Student: The target is a response regulator receiver domain-containing protein from Roseobacteraceae, with this sequence: MSLATKIIIFEDEPLIAFDIEEAVLEAGCEVVGIARTVEEGLGLLKTVACDGAVLDANLNGNSVEPIAKELEARKLRYIIASGYSRDQLEFVHDATPLVNKPFSMPELVSVVRTHLCNEEHEGDQLA

The starting design is a 64-residue minibinder: PPYSDEYMRSVLERLEARVEESEEEIRRAGGEERARAERRLARYLRIKREVIPELRRFLEYLAQ

Predicted structure:
């Protein structure tokens, strides 16, 4: 049975969304959806089971705070991929991983693997 | 600013390769493996449809 972590990607640029999907797959996770807008993203979260997310800080000019709040309410892990500084993302917790754009593929894969696709540190699933 | 020619060509090549790989997996696999490949193919085809118009606009811009 597959133990792959299920990830939704929130990114409005299709070329960047494809690169993020490549990184998620290389990190060992499964991509179960891609959302281009906050409304589409909230809809996916209601209809698609997922374990975590990669979140652009801005979707087509709109703040992703509603998506981040929903992920936190469900206790789902997520990382932020953004051209914004952490100060500009005041509602993001200090511990939330942030990858600055432009990112390299090895950097993105490493962050995704470490924070989303990795089992808990000492609580690694023994399969 | 627009993406470079090299980047756009690379994305299209990688995307086409992923589509072909997914189609082949669908032909060879059964059950849940095939279902996953079908869902993956649908995502790649969506991205391909979205990228093609942007690429055309970019190439027309360069031709001015």
């Amino acid at each position: 049975m597959s133990l792959a972590t299920k990830i939704i990607i929130f990114e409005d640029e299709p070329l960047i969304a494809f690169d993020i999907e490549e990184a998620v797959l290389e990190a060992g996770c499964e991509v179960v959806g891609i959302a281009r807008t906050v409304e589409e993203g909230l809809g996916l979260l209601k209809t698609v089971a997922c374990d975590g997310a990669v979140l652009d800080a801005n979707l087509n000019g709109n703040s992703v705070e509603p998506i981040a709040k929903e992920l936190e309410a469900r206790k789902l892990r997520y990382i932020i991929a953004s051209g914004y500084s952490r100060d500009q993302l005041e509602f993001v917790h200090d511990a939330t991983p942030l990858v600055n754009k432009p990112f390299s593929m090895p950097e993105l894969v490493s962050v995704v693997r470490t924070h989303l696709c990795n089992e808990e540190h000492e609580g690694d699933q023994l399969a | 600013p627009p993406y470079s020619d090299e980047y756009m060509r690379s994305v299209l090549e990688r995307l086409e390769a992923r589509v072909e790989e997914s189609e082949e997996e669908i032909r060879r696999a059964g059950g849940e493996e095939r279902a996953r490949a079908e869902r993956r193919l649908a995502r790649y085809l969506r991205i391909k449809r979205e990228v093609i118009p942007e690429l055309r606009r970019f190439l027309e811009y360069l031709a001015q």

Where do they meet?

Tutor: All the structures and binding outcomes here are computed, and none is measured. Two binder helices cover a hydrophobic patch formed by target P14, L15 and F18. Around it lie the target's acidic D19, E21, E22 and E40, and a loop carrying its V31, I34 and R36. From here on, residues are the binder's unless marked as the target's.

Student: What does I47F+R49E do? I47 rests on target F18, while R49 has no stable partner.

Tutor: Predicted affinity is about the same, so the parent sequence stays. F47 reaches target P14, L15 and F18, E49 remains unengaged, and nearby salt bridges rearrange. Touching more of the patch does not guarantee a gain.

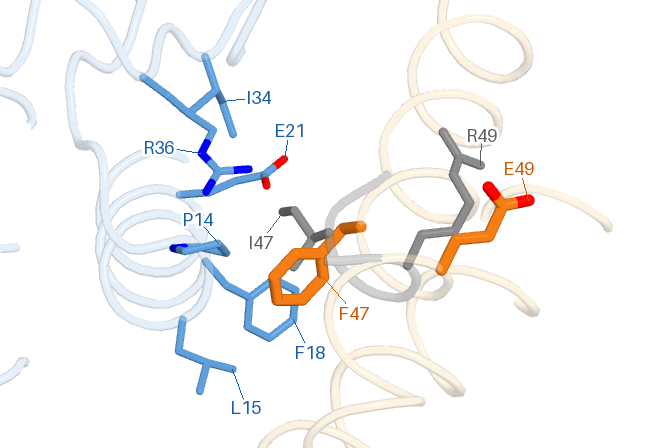
I47F+R49E, with old side chains gray, new ones orange and target residues, including P14, L15 and F18, blue. Dashes in these pictures mark polar contacts in a single prediction; the description keeps to bonds found in a majority of the models.

Student: And L15Q+Y44Q? Both original residues touch target F18, and Y44 also meets target E21.

Tutor: This variant scores below the parent sequence and has no reliable docking arrangement. Polar glutamines probably cover the aromatic ring poorly, though neither replacement can be blamed alone.

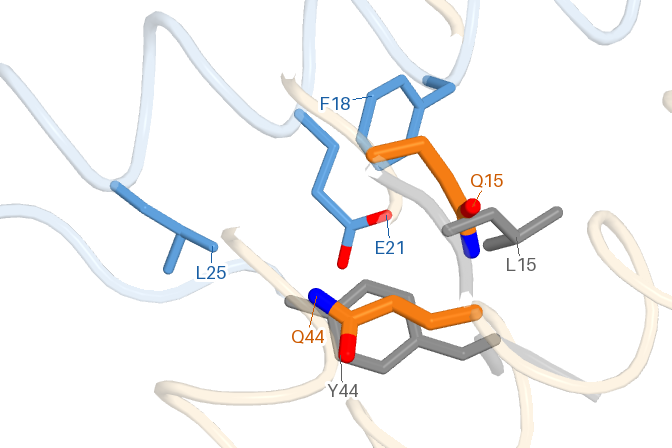
L15Q+Y44Q beside target F18, E21 and L25.

Student: R43 pairs with target E21, hydrogen-bonds to the backbone of target V31, and touches target V31 and I34. What about R43Q?

Tutor: Predicted binding holds steady. Q43 keeps only the contact with target I34, while I47 picks up target P14. The arginine's polar links seem dispensable here.

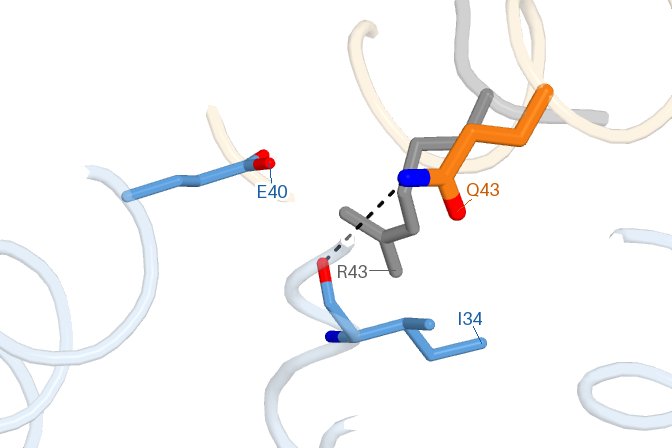
R43Q near target I34 and E40, with the old binder overlaid on the new pose.

Student: Y3 lies in a loop against target L15. Does Y3W matter?

Tutor: It scores about level with the parent sequence. Tryptophan touches the same leucine, so the larger ring apparently adds little.

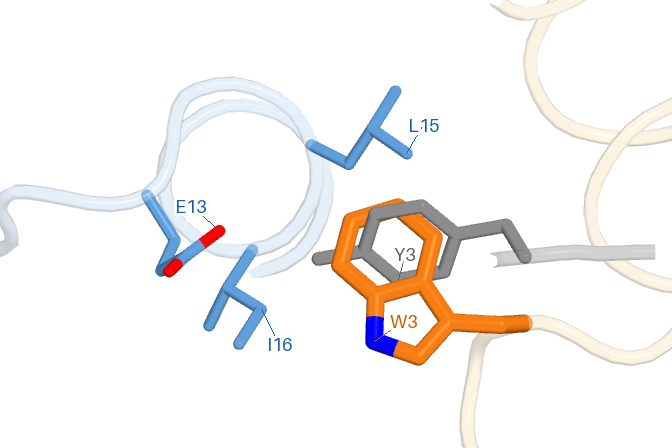
Y3W with target E13, L15 and I16.

Student: E54, in the second helix, makes no lasting target contact. How does E54I fare?

Tutor: Predicted affinity increases greatly, and this becomes the parent sequence. I54 settles against target P14, and R14 gains a salt bridge to target E22. Isoleucine likely extends the hydrophobic interface, and shedding a negative charge may also suit this acidic site.

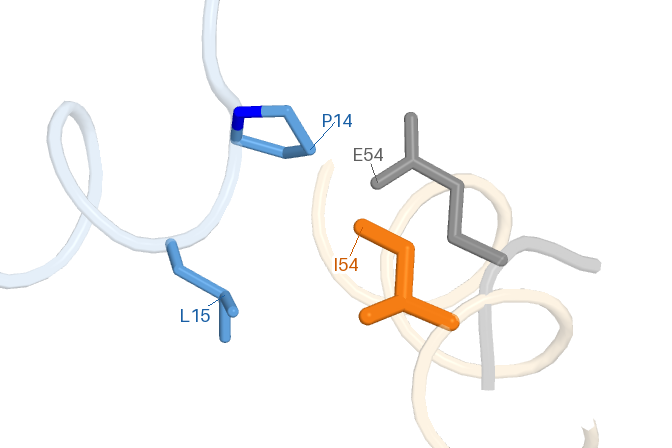
E54I beside target P14 and L15.

Student: E50 touches target P14 and forms a salt bridge with target R36. What happens with E50M?

Tutor: It is predicted to impair binding. M50 still meets target P14 but cannot form the bridge. V11 also loses target L15, and R43 loses its hold on target V31, so the cost may lie partly in these neighboring changes.

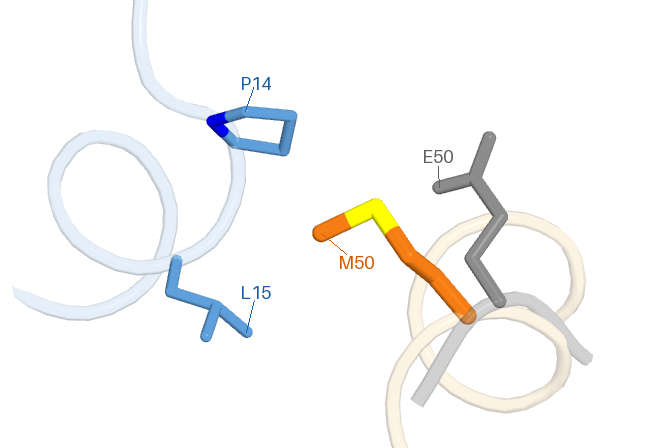
E50M near target P14 and L15, with the old binder superimposed on the new pose.

Student: What about K48N, where the lysine has no steady partner on the target?

Tutor: Predicted affinity decreases. N48 finds no partner either, and the contacts leave the drop unexplained.

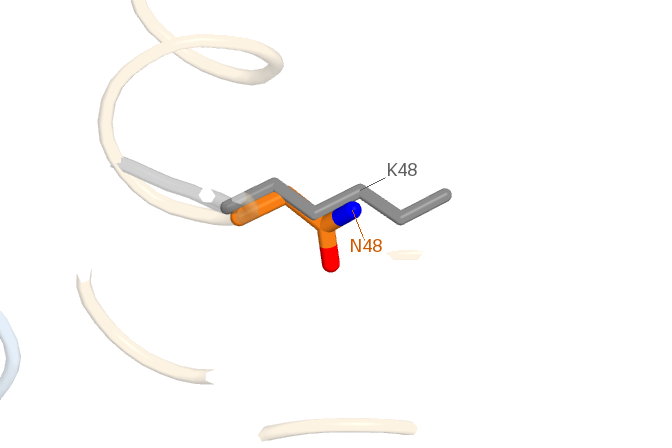
K48N, with no target residue near enough to draw.

Student: The binder's R36 just grazes target E30. What does R36E do?

Tutor: The variant scores below the parent sequence. E36 puts a negative charge close to target E30, which suggests repulsion. Elsewhere, E32 reaches target M1 and V11 loses target F18.

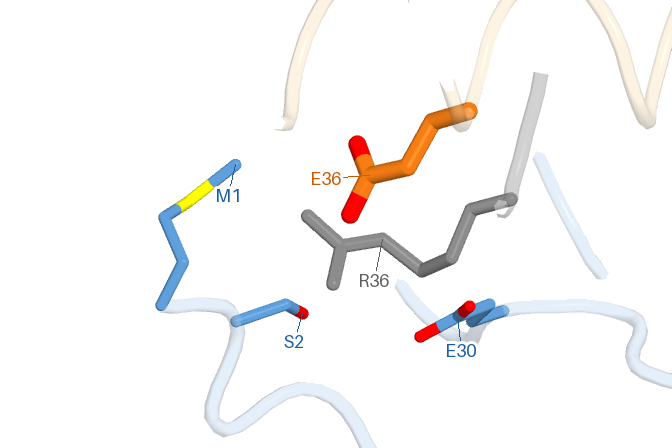
R36E with target M1, S2 and E30.

Student: And R39E? That arginine makes no persistent contact.

Tutor: This is also predicted to impair binding. E39 is equally unengaged, so no direct contact accounts for it. Longer-range repulsion from the acidic site is one possibility.

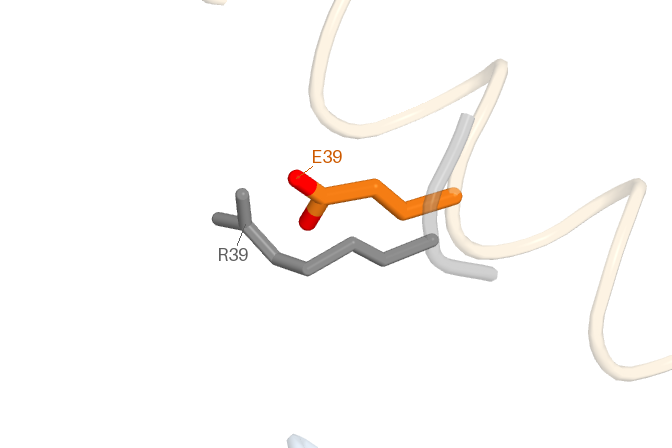
R39E, with no target residue within drawing distance.

Student: What if R36, at the fringe of target E30, undergoes R36K?

Tutor: Predicted affinity is essentially unchanged, and arginine stays. Lysine brushes target E30 in the same way. Taken with R36E, this suggests that charge matters more than shape here.

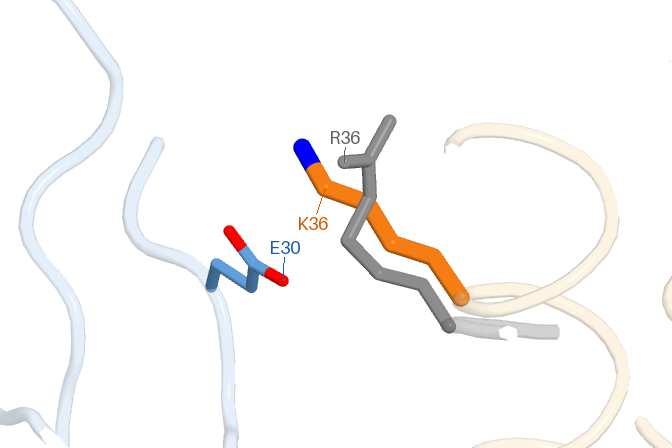
R36K beside target E30.

Student: How about L15F+R36E, changing the leucine on target F18 and the arginine near target E30?

Tutor: Predicted affinity decreases. F15 touches target L15 and F18, E36 has no stable partner, and the binder shifts. Y3 gains target I16 and K101, but M8 leaves target L15 and R14 loses target F18 and E22. The bulky ring may displace useful contacts, although R36E is already unfavorable alone.

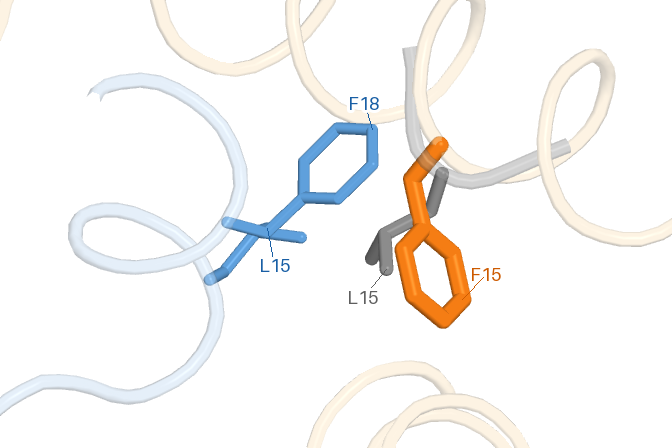
L15F near target L15 and F18, with the old binder overlaid on the new pose.

Student: M8, in the first helix, sits against target L15. What does M8Q do?

Tutor: It scores far below the parent sequence. Q8 scarcely reaches that leucine, and Y44 loses a hydrogen bond to target E21. Since glutamine is similar in size to methionine, the position probably needs a nonpolar side chain.

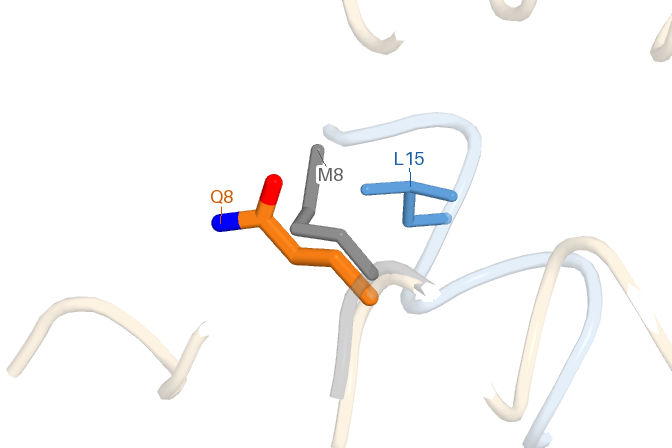
M8Q beside target L15, with the old binder placed on the new pose.

Student: And L15V+E50P? L15 covers target F18, while E50 meets target P14 and R36.

Tutor: Predicted affinity decreases sharply, and no dependable pose emerges. Proline lacks the backbone hydrogen a helix needs, and valine is shorter than leucine and less suited to helices. Either could contribute.

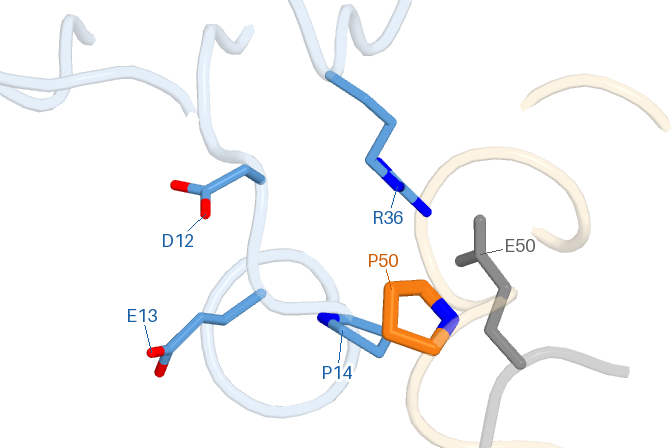
E50P near target D12, E13, P14 and R36, with the variant overlaid on the earlier pose.

Student: R14 lies on target F18 and pairs with target D19 and E22, and V51 touches target L15. What of R14L+V51F?

Tutor: The pair is predicted to impair binding severely, leaving the binder's placement uncertain. Leucine cannot form those salt bridges, and phenylalanine may crowd the patch, but their effects cannot be separated.

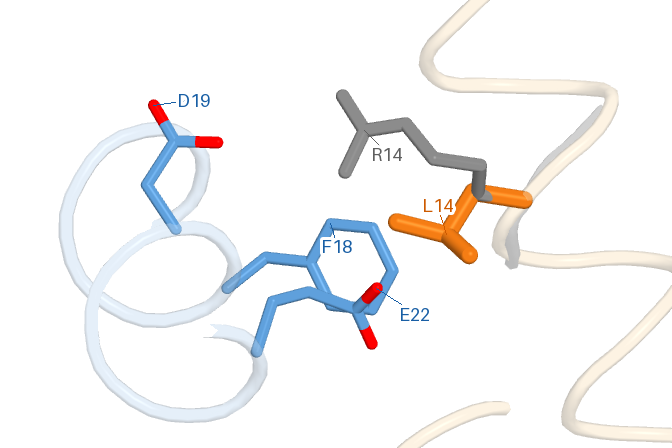
R14L near target F18, D19 and E22, with the variant set onto the earlier pose.

Student: R46 bridges to target E40 but also presses against the like-charged target R36. How does R46E do?

Tutor: It scores far below the parent sequence. E46 does pair with target R36, but the bridge to target E40 goes, R43 loses target V31, and I54 loses target P14. One new ion pair apparently cannot repay those losses.

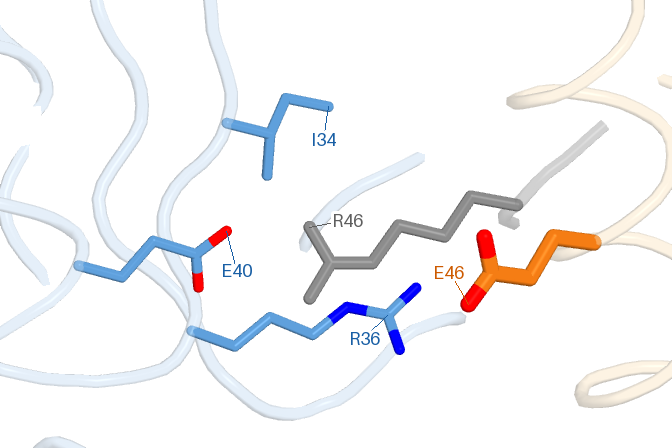
R46E among target I34, R36 and E40.

Student: L15 and I47 both rest on target F18. What happens with L15M+I47N?

Tutor: Predicted affinity increases, and both replacements enter the parent sequence. M15 stays on target F18, while N47 hydrogen-bonds to target E21 and touches target I34. Y7 gains a hydrogen bond to the backbone of target L15 and R18 reaches target L25, though R14 and R43 lose their bridges to target E22 and E21, respectively. Flexible methionine may cover the ring while asparagine serves the polar rim, but neither earns the credit alone.

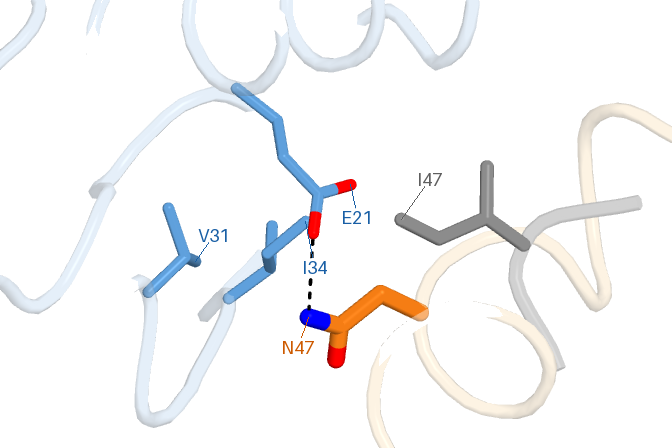
I47N near target E21, V31 and I34, with the old binder superimposed on the new pose.

Student: Now R14 contacts target F18 and D19, and R18 contacts target E22 and L25. What does R14M+R18K do?

Tutor: Predicted affinity decreases steeply, with no trustworthy pose. Lysine retains a positive charge, whereas methionine gives up the bridge to target D19. That points toward R14, as does R14L+V51F, although neither variant isolates it.

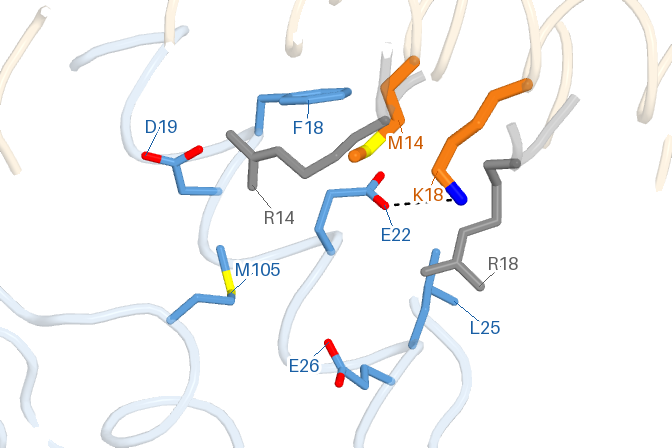
R14M+R18K with target residues including F18, D19, E22 and L25.

Student: E50 touches target P14 and still pairs with target R36. How does E50M fare in this parent sequence?

Tutor: This time it scores about the same, and glutamate stays. M50 keeps target P14 and loses the bridge, but the neighboring losses seen before do not recur. The value of E50 seems to depend on its surroundings.

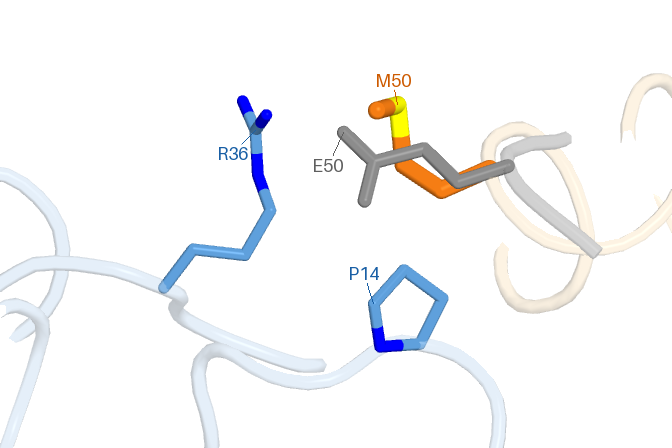
E50M beside target P14 and R36.

Student: K48 now lies on target F18 and forms salt bridges with target E21 and E22. What does K48N do here?

Tutor: It is predicted to improve binding and is carried forward. N48 hydrogen-bonds to target E21, while Y44, N47 and V51 lose packing against target E22, E21 and F18, respectively. The contacts alone do not explain the gain. Perhaps L15M+I47N brings this position close enough for a short amide to find the partner it lacks in the earlier variant.

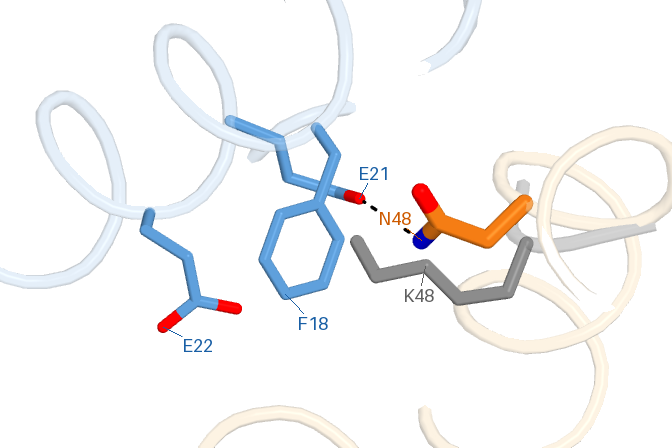
K48N with target F18, E21 and E22.

Student: Which design comes out best overall?

Tutor: The one carrying L15M+I47N+K48N+E54I, which has a confidently modelled interface and is predicted to bind far better than the start: PPYSDEYMRSVLERMEARVEESEEEIRRAGGEERARAERRLARYLRNNREVIPILRRFLEYLAQ

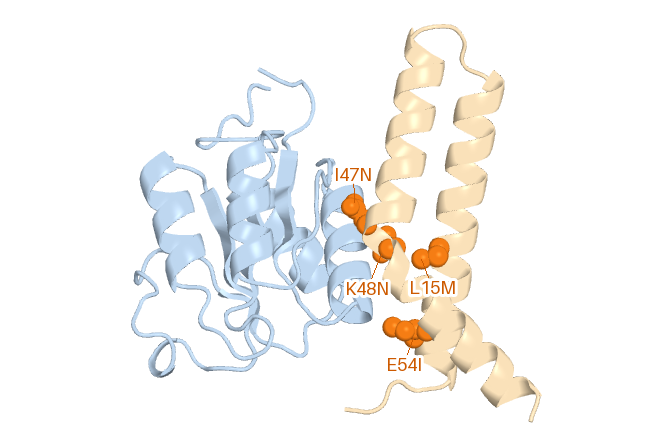
The whole final complex, with the target pale blue, the binder pale orange and side chains that differ from the start as orange spheres.

Student: So what does this target want from a binder?

Tutor: The predictions favor nonpolar cover over target P14, L15 and F18, supplied by M8, V11, M15, V51 and I54. The clearest evidence is for M8 and I54.

Around that patch, they favor partners for the target's acids. These include R14 and R18 facing target D19 and E22, and N47 and N48 donating hydrogen bonds to target E21, with N48 helping only once L15M+I47N is present. Position 3 accepts tyrosine or tryptophan, position 36 arginine or lysine, and position 43 glutamine, while glutamate is the safer choice at 50.

They disfavor glutamate at 36, 39 and 46, and glutamine at 8. With less certainty, because the replacements come in pairs, they also argue against glutamines at 15 and 44, losing R14, bulky rings at 15 or 51, and proline within the second helix.